Substitutions in a minibinder against a putative 3-methyladenine DNA glycosylase

The starting design is a helical minibinder of 63 residues that rests its second and third helices against a putative 3-methyladenine DNA glycosylase from Bacteroidota. All structures and outcomes here are model predictions, untested by experiment.

Target sequence: MKLKPSFYQEFDALAAAQHLLGKVLVAQDDDGRSAGIIAETEAYMGRGDRASHAYGGKRTQRNASMYRNGGIAYVYLCYGIHHLFNVVVREIDEPQAVLIRAVIPRDGVARMNTRRNGRSTTNGPGTLTQALGITTADNGTDLNGQRIWIEDRGIWIPDEAVTTGPRIGVEYAGSDALLPYRFRFAPSHLQGK

Starting binder: MSERELREYEEELESFEGQSDEDREAVDLFRRFARRYPGNPLLIKALAKTILKYLRKQARRRR

Modelled complex:
């Protein structure tokens, strides 16, 4: 079942990052439908978070999607080669987001492998977007629409299966780099499903 | 998280507090986080472990 629009409003990024584990990220395009189970997330807590693009209320053309109401995709290009997909949460002018760092392929797996040049790995934020065909053209996409959305398929991840720790690659954020804003589970917790 | 468990983490973290401004900042971060998210013991524990790893690394570098 597609997540209700209220999901993206009622949770801050810290709670949403945890609740998104086990949900299914779906992309529909002219090639068909592709989907993966969200296995790793990071919370970016907005104005007070030194790791966030919106730290201190920074507002640029690049990060404008973060300031829209929750349920919007924020997609940007990193290092000129990786598209990073973020779920914007909270209300308008509350620039919080959840970065999706890994998925476990579930629908359109052959298509995803083809996009990955025969590789099956989608355990990195740039590899999952490549597999799903998500690019900066999708920046600002309404996650309540028909291009990219998130589904609850009844996959339960118990708390003890979740590994919690610091975000990756945010050393520039000083002591905020220590915050426990990254959540993941190992694919082995899905066996029998 | 029980008050006893929280105090135990605080005591260990505070044993590093006098070493540098950076170490003090990390301990203060823990205090602010635990105060802000008291219903999140798994997150508080994860942060405590991360900060202890960081502080122990800093202490070794000062030798």
């Amino acid at each position: 079942m597609k997540l209700k629009p209220s999901f993206y409003q009622e949770f801050d990024a810290l709670a949403a990052a945890q609740h998104l584990l086990g949900k299914v990220l779906v992309a529909q395009d002219d090639d068909g439908r592709s989907a993966g189970i969200i296995a790793e997330t990071e919370a970016y807590m907005g104005r007070g978070d030194r790791a966030s693009h919106a730290y201190g209320g920074k507002r640029t053309q690049r990060n404008a999607s973060m300031y829209r109401n929750g349920g919007i995709a924020y997609v940007y290009l990193c290092y000129g080669i990786h598209h990073l997909f973020n779920v914007v949460v909270r209300e308008i002018d509350e620039p919080q987001a959840v970065l999706i760092r890994a998925v476990i392929p579930r629908d359109g797996v052959a298509r995803m492998n083809t996009r990955r040049n025969g590789r099956s790995t989608t355990n990195g934020p740039g590899t999952l977007t490549q597999a799903l065909g998500i690019t900066t053209a999708d920046n600002g996409t309404d996650l309540n629409g028909q291009r990219i959305w998130i589904e609850d398929r009844g996959i339960w991840i118990p708390d003890e299966a979740v590994t919690t720790g610091p975000r990756i690659g945010v050393e520039y954020a000083g002591s905020d780099a220590l915050l426990p804003y990254r959540f993941r589970f190992a694919p082995s917790h899905l066996q029998g499903k | 998280m029980s008050e006893r468990e929280l105090r135990e983490y605080e005591e260990e973290l505070e044993s590093f507090e006098g070493q540098s401004d950076e170490d003090r900042e990390a301990v203060d971060l823990f205090r602010r986080f635990a105060r802000r998210y008291p219903g999140n013991p798994l997150l508080i524990k994860a942060l405590a472990k991360t900060i202890l790893k960081y502080l122990r690394k800093q202490a070794r570098r000062r030798r």

On binder helix 2, Glu25, Leu29 and Phe33 run from target Ser175 to the Leu179–Tyr181 loop. Binder Tyr37, in the following loop, touches target Leu14. On helix 3, Leu43, Ala46, Leu47, Thr50 and Tyr54 cover target Leu14, Thr164, Pro166, Leu178, Pro180 and Phe183. Substitutions are always in the binder, and each design is compared with the parent, the best design up to that point.

Design 1. Tyr37 goes to Met, Leu43 to Val and Leu47 to Tyr. Tyr37 and Leu43 share target Leu14, Leu43 also meets Phe183, and Leu47 lies against Leu178 and Pro180. The prediction classes this mutant as strongly affinity-reducing, and the parent stays. No reliable binding pose emerges. Shortening one leucine and enlarging the other may spoil the nonpolar fit, though the three effects cannot be separated.

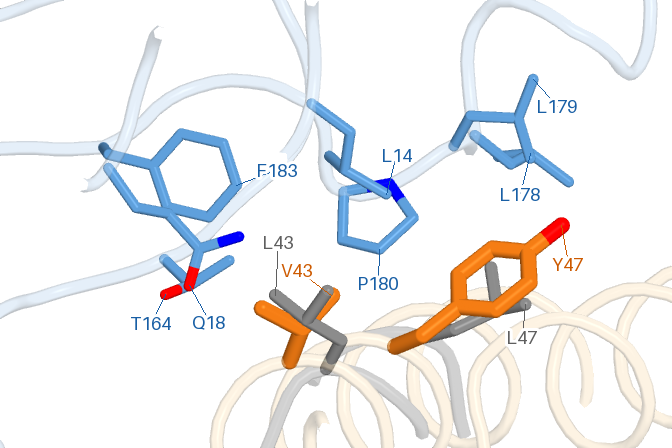
Leu43 to Val and Leu47 to Tyr near target Leu14, Leu178, Pro180 and Phe183, with old side chains gray, new ones orange and target residues blue. Dashes in these pictures mark polar contacts in a single prediction; the discussion ignores those that don't recur across predictions.

Design 2. Leu43 goes to Glu, Leu47 to Ile and Tyr54 to Phe. The first sits against target Leu14 and Phe183, and the other two share Leu178. The set appears to impair predicted binding severely and is dropped. The binder's position becomes uncertain. One plausible cost is a carboxylate on a hydrophobic patch.

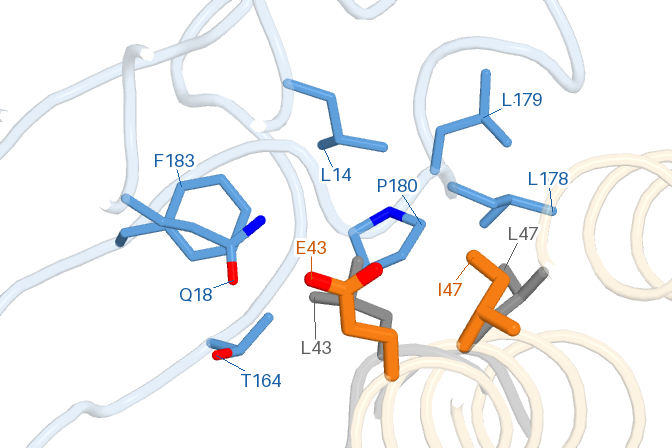
Leu43 to Glu and Leu47 to Ile, overlaid on the parent's pose, near target Leu14, Leu178, Pro180 and Phe183.

Design 3. Glu25 goes to His, Tyr37 to Trp and Tyr54 to Leu. The originals hydrogen-bond to target Ser175, touch Leu14 and touch Leu178, respectively. With these introduced, predicted affinity falls steeply, so the parent stands. The complex cannot be modelled with confidence, and no single substitution can be blamed.

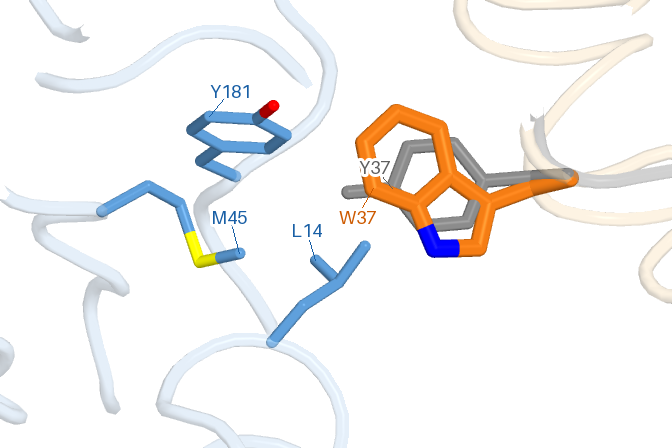
Tyr37 to Trp, overlaid on the parent's pose, near target Leu14, Met45 and Tyr181.

Design 4. Phe33 goes to Tyr, Tyr37 to Ser and Leu42 to Ile. Phe33 covers target Leu179, Pro180 and Tyr181, Tyr37 meets Leu14, and Leu42 only grazes Asp159. This mutant is classed as sharply lowering computed affinity and is set aside. It has no dependable pose. Serine gives up a large packing surface, and the added hydroxyl at 33 may lack a partner.

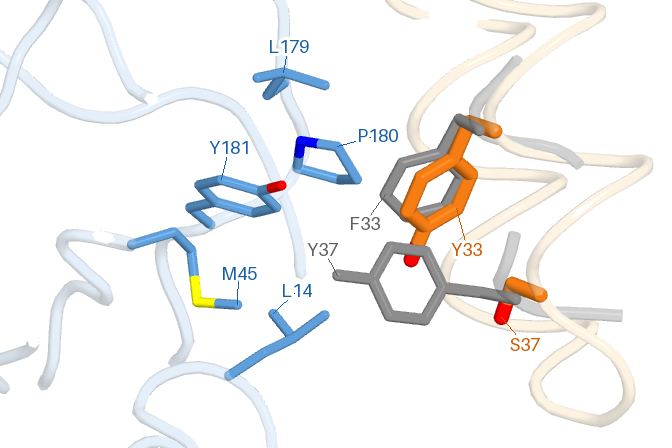
Phe33 to Tyr and Tyr37 to Ser, overlaid on the parent's pose, near target Leu14, Leu179, Pro180 and Tyr181.

Design 5. Leu43 goes to Phe, Thr50 to Asp and Tyr54 to Phe. Leu43 contacts target Leu14 and Phe183, Thr50 contacts Pro166 and Leu178, and Tyr54 contacts Leu178. The combination appears to weaken modelled binding greatly and is not kept. Docking is again unresolved. Crowding at 43 or a charge beside Leu178 could be responsible.

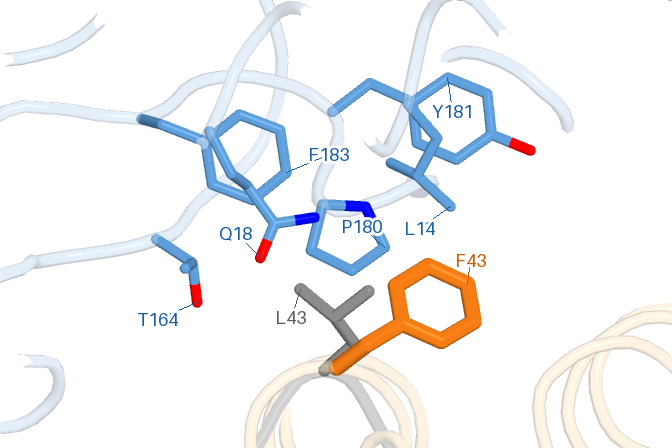
Leu43 to Phe near target Leu14, Thr164, Pro180 and Phe183.

Design 6. Leu43, which rests against target Leu14 and Phe183, goes to Ile. With this alone introduced, predicted affinity drops far below the parent's, and leucine stays. No trustworthy pose remains. Isoleucine is the same size and also nonpolar, so shape probably matters: it branches closer to the backbone and suits a helix less well. The Val, Glu and Phe designs are consistent with a specific need for leucine.

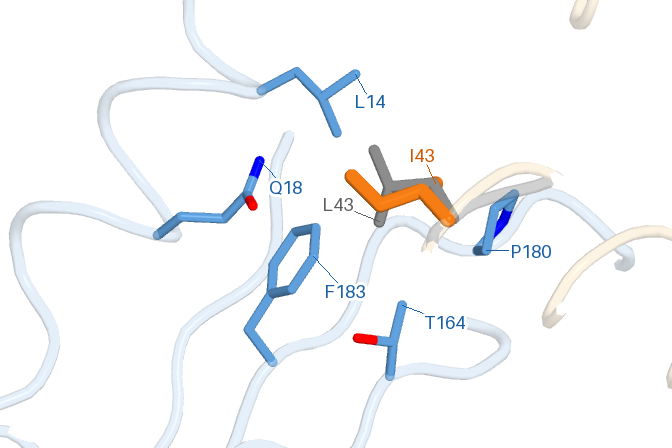
Leu43 to Ile near target Leu14, Pro180 and Phe183.

Design 7. Ala26 goes to Gly and Leu42 to Lys. Ala26 brushes target Leu178, and Leu42 brushes Asp159. The prediction classes the pair as affinity-enhancing, and this becomes the parent. Gly26 makes no lasting contact, while Lys42 hydrogen-bonds to the backbone of target Asp159 and Val162. A long side chain ending in an amine suits backbone carbonyls near an acidic residue. That is the likelier source of the gain, although neither substitution is tried alone.

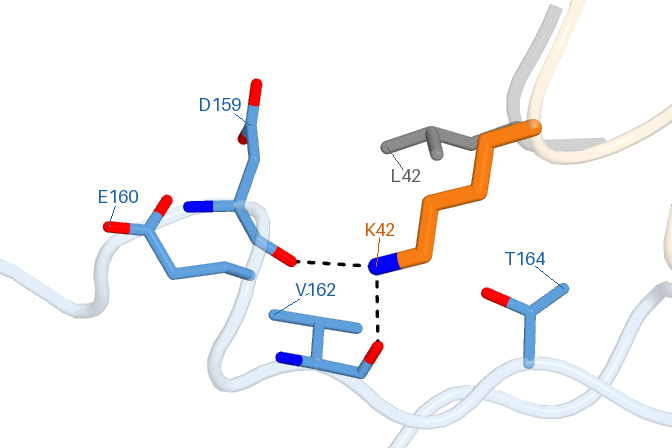
Leu42 to Lys near target Asp159, Glu160, Val162 and Thr164.

Design 8. Glu25 goes to Ile. In the current parent, the glutamate forms a salt bridge with target Arg50 and both touches and hydrogen-bonds to Ser175. The substitution appears to impair predicted binding and is discarded. Ile25 retains only a faint contact with Ser175. Losing both polar interactions probably explains the decline.

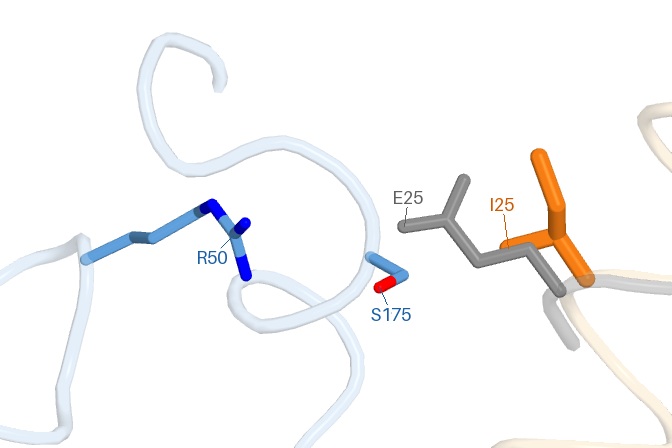
Glu25 to Ile near target Arg50 and Ser175.

Design 9. Thr50 goes to Asn and Arg63 to Gln. Thr50 lies against target Pro166 and Leu178, and the terminal Arg63 has no regular partner on the target. With both introduced, computed affinity falls, and the parent is retained. Asn50 keeps the packing and adds a hydrogen bond to the Leu178 backbone, binder Leu43 gains contact with target Pro180, and Gln63 stays free. These contacts do not explain the loss.

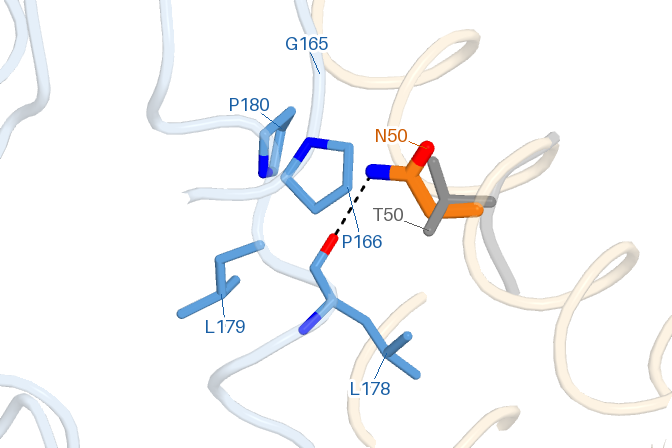
Thr50 to Asn near target Pro166, Leu178 and Pro180.

Design 10. Leu29, nestled against target Ser175, Leu178 and Leu179, goes to Trp. This mutant falls in the strongly affinity-reducing class by prediction and is not carried forward. The binder has no well-defined placement. The indole ring is probably too bulky for the space that leucine fills.

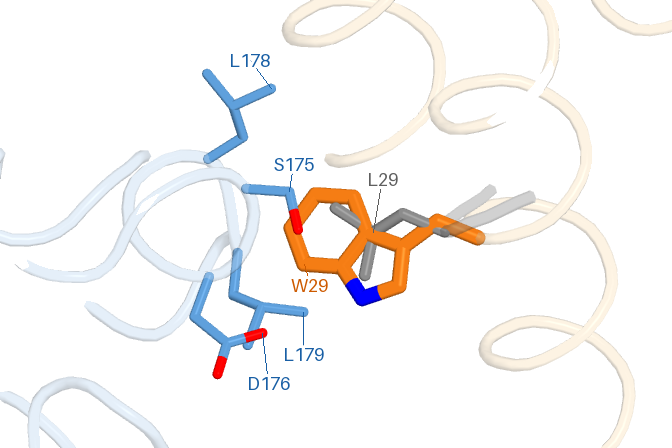
Leu29 to Trp near target Ser175, Asp176, Leu178 and Leu179.

Design 11. Arg4 goes to Glu, Gly26 back to Ala and Ala46 to Gln. Neither Arg4 nor Gly26 holds a contact with the target, while Ala46 touches target Thr164. The set appears to improve modelled binding, and all three pass into the new parent. Gln46 spans target Thr164, Gly165 and Pro180, Ala26 again skims Leu178, and Glu4 stays out of the interface. Glutamine's longer reach and alanine's stronger preference for a helix may both help, but their shares are unknown.

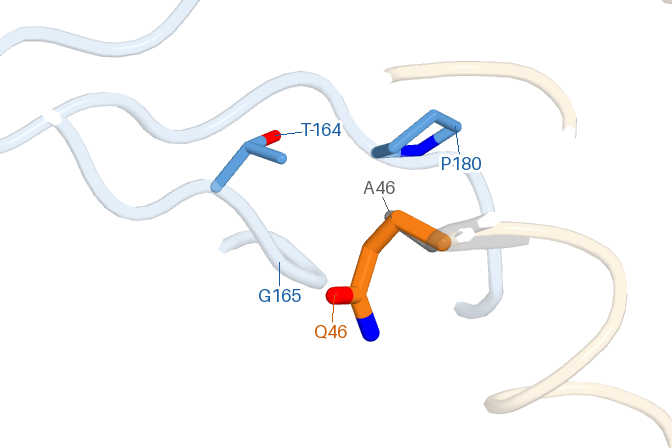
Ala46 to Gln near target Thr164, Gly165 and Pro180.

Design 12. Thr50, whose contact in this parent is target Leu178, goes to Asn. With this introduced, predicted affinity rises, and the design becomes the parent. Asn50 touches Pro166 and Leu178 and hydrogen-bonds to the Leu178 backbone, while binder Glu25 loses its hydrogen bond to target Ser175. The amide seems well suited to that backbone. The same bond forms in design 9, however, so the opposite outcome there may reflect Gln63 or the different parent.

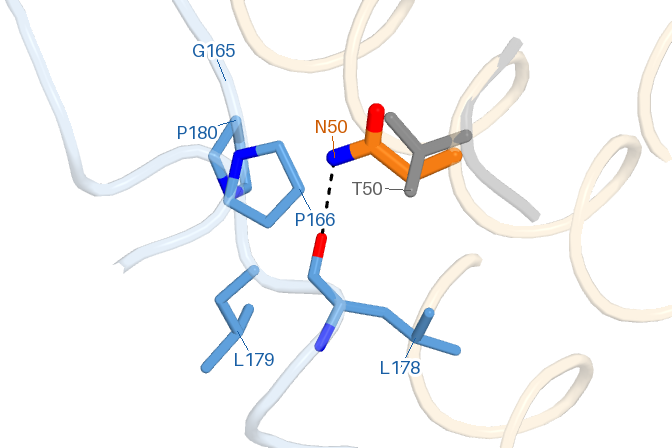
Thr50 to Asn near target Gly165, Pro166 and Leu178.

Design 13. Glu25 goes to Lys, Leu43 to Ile and Leu47 to Tyr. Glu25 pairs with target Arg50 and touches Ser175. Leu43 now contacts Leu14, Thr164, Pro180 and Phe183, and Leu47 lines Leu178 through Pro180. The predicted class is strongly affinity-reducing, and the parent holds. No credible pose is found. Ile43 is already costly alone in design 6, and Lys25 would bring a positive charge toward Arg50.

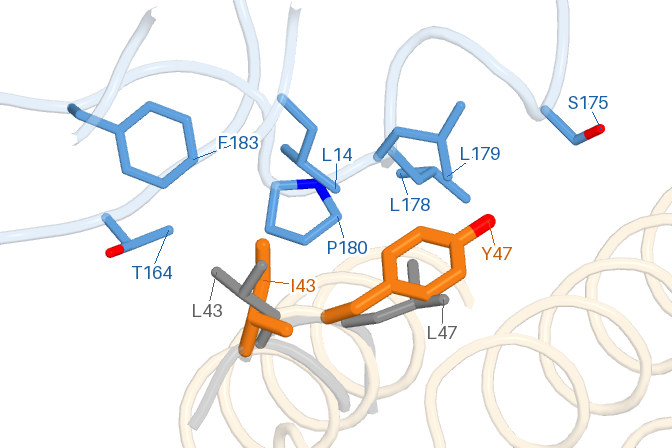
Leu43 to Ile and Leu47 to Tyr, overlaid on the parent's pose, near target Leu14, Leu178, Pro180 and Phe183.

Design 14. Glu25 goes to Gln, Ala26 to Gln and Leu47 to Met. Glu25 bridges to target Arg50, Ala26 lightly contacts Ser175 and Leu178, and Leu47 lies along Leu178 through Pro180. Together they appear to damage predicted binding badly, and none is kept. The arrangement of the complex is left in doubt. Lost charge at 25, added bulk at 26 or a looser fit at 47 could each contribute.

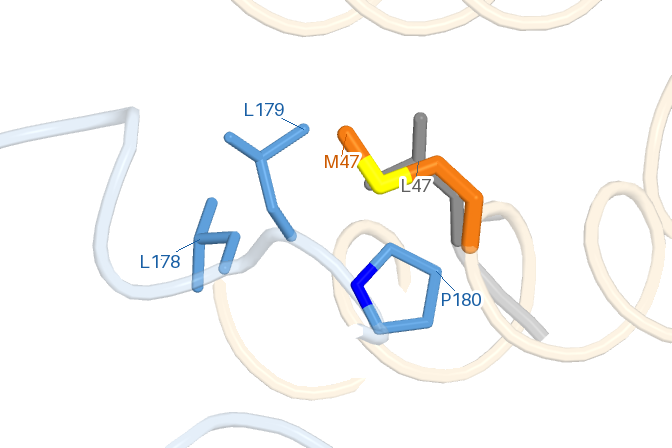
Leu47 to Met near target Leu178, Leu179 and Pro180.

Design 15. Glu25 goes to Asp, Leu29 to Ile and Tyr54 to Phe. Their target partners are Arg50 and Ser175 for Glu25, Ser175 and Leu179 for Leu29, and Leu178 for Tyr54. With these introduced, modelled affinity declines, and the parent is unchanged. Asp25 keeps the salt bridge and hydrogen-bonds to Ser175, while Ile29 and Phe54 keep the same partners. The contacts offer no clear cause, though Asp and Ile generally favor helices less than the residues they replace.

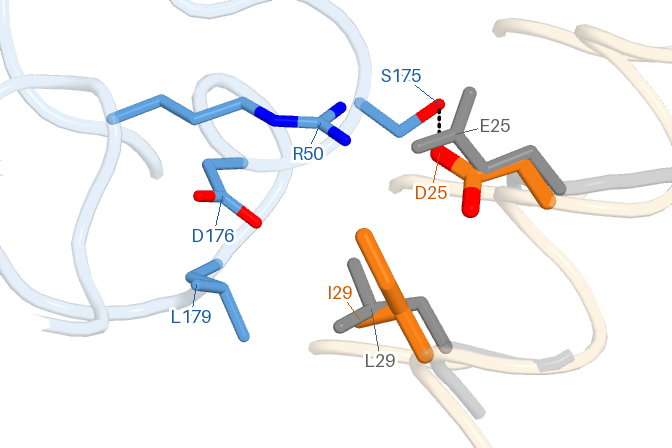
Leu29 to Ile and Glu25 to Asp near target Arg50, Ser175 and Leu179.

Design 16. Glu25 goes to Phe, Ile51 to Leu and Tyr54 to Phe. Glu25 engages target Arg50 and Ser175, Ile51 just reaches Leu178, and Tyr54 leans on it. The prediction classes this mutant as severely affinity-reducing, so the parent stays. The binder cannot be placed reliably. Phe25 cannot form the salt bridge, but the other substitutions may matter too.

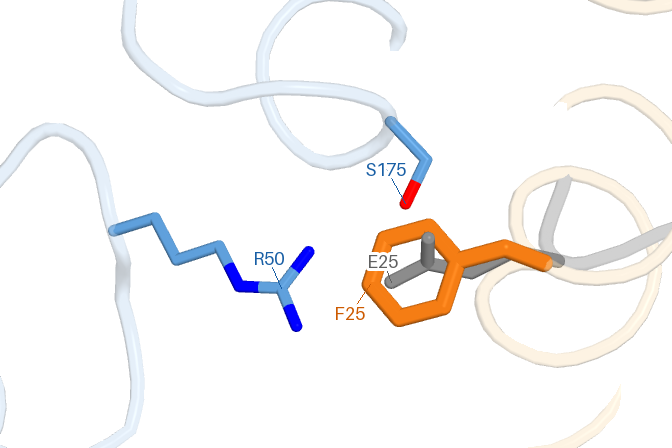
Glu25 to Phe, overlaid on the parent's pose, near target Arg50 and Ser175.

Design 12 is the best overall, with a confidently modelled interface and far better predicted binding than the start. It carries Arg4 to Glu, Leu42 to Lys, Ala46 to Gln and Thr50 to Asn.

Final binder: MSEEELREYEEELESFEGQSDEDREAVDLFRRFARRYPGNPKLIKQLAKNILKYLRKQARRRR

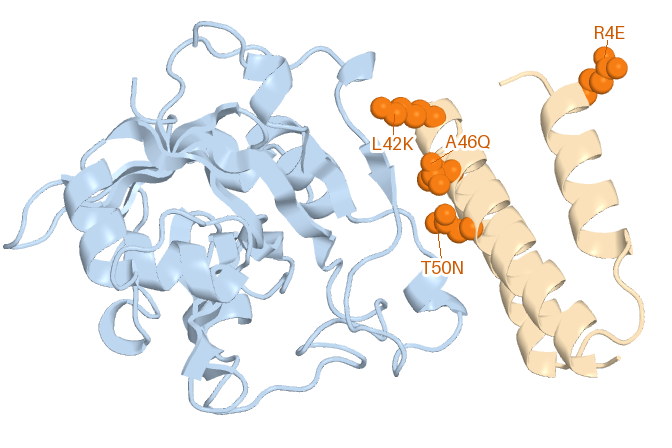
The whole final complex, with the target pale blue, the binder pale orange and side chains that differ from the start as orange spheres.

For this target, the predictions favor a closely fitted nonpolar center with polar contacts around it. The center uses binder Leu29, Phe33, Tyr37, Leu43, Leu47 and Tyr54 against target Leu14, Leu178 through Tyr181, and Phe183. The evidence is most direct for leucine at 43 and 29, since the others change only in combinations.

Around that center, the predictions favor glutamate at binder position 25 for target Arg50, lysine at 42 for Asp159 and the Val162 backbone, and glutamine at 46 over Thr164 and Pro180. Asparagine at 50, bonded to the Leu178 backbone, helps in the parent that carries Gln46. They disfavor even isoleucine at 43, a bulky ring at 29 and loss of the acid at 25. Changing several central residues at once also fares poorly, and an extra hydrogen bond does not by itself guarantee better predicted binding.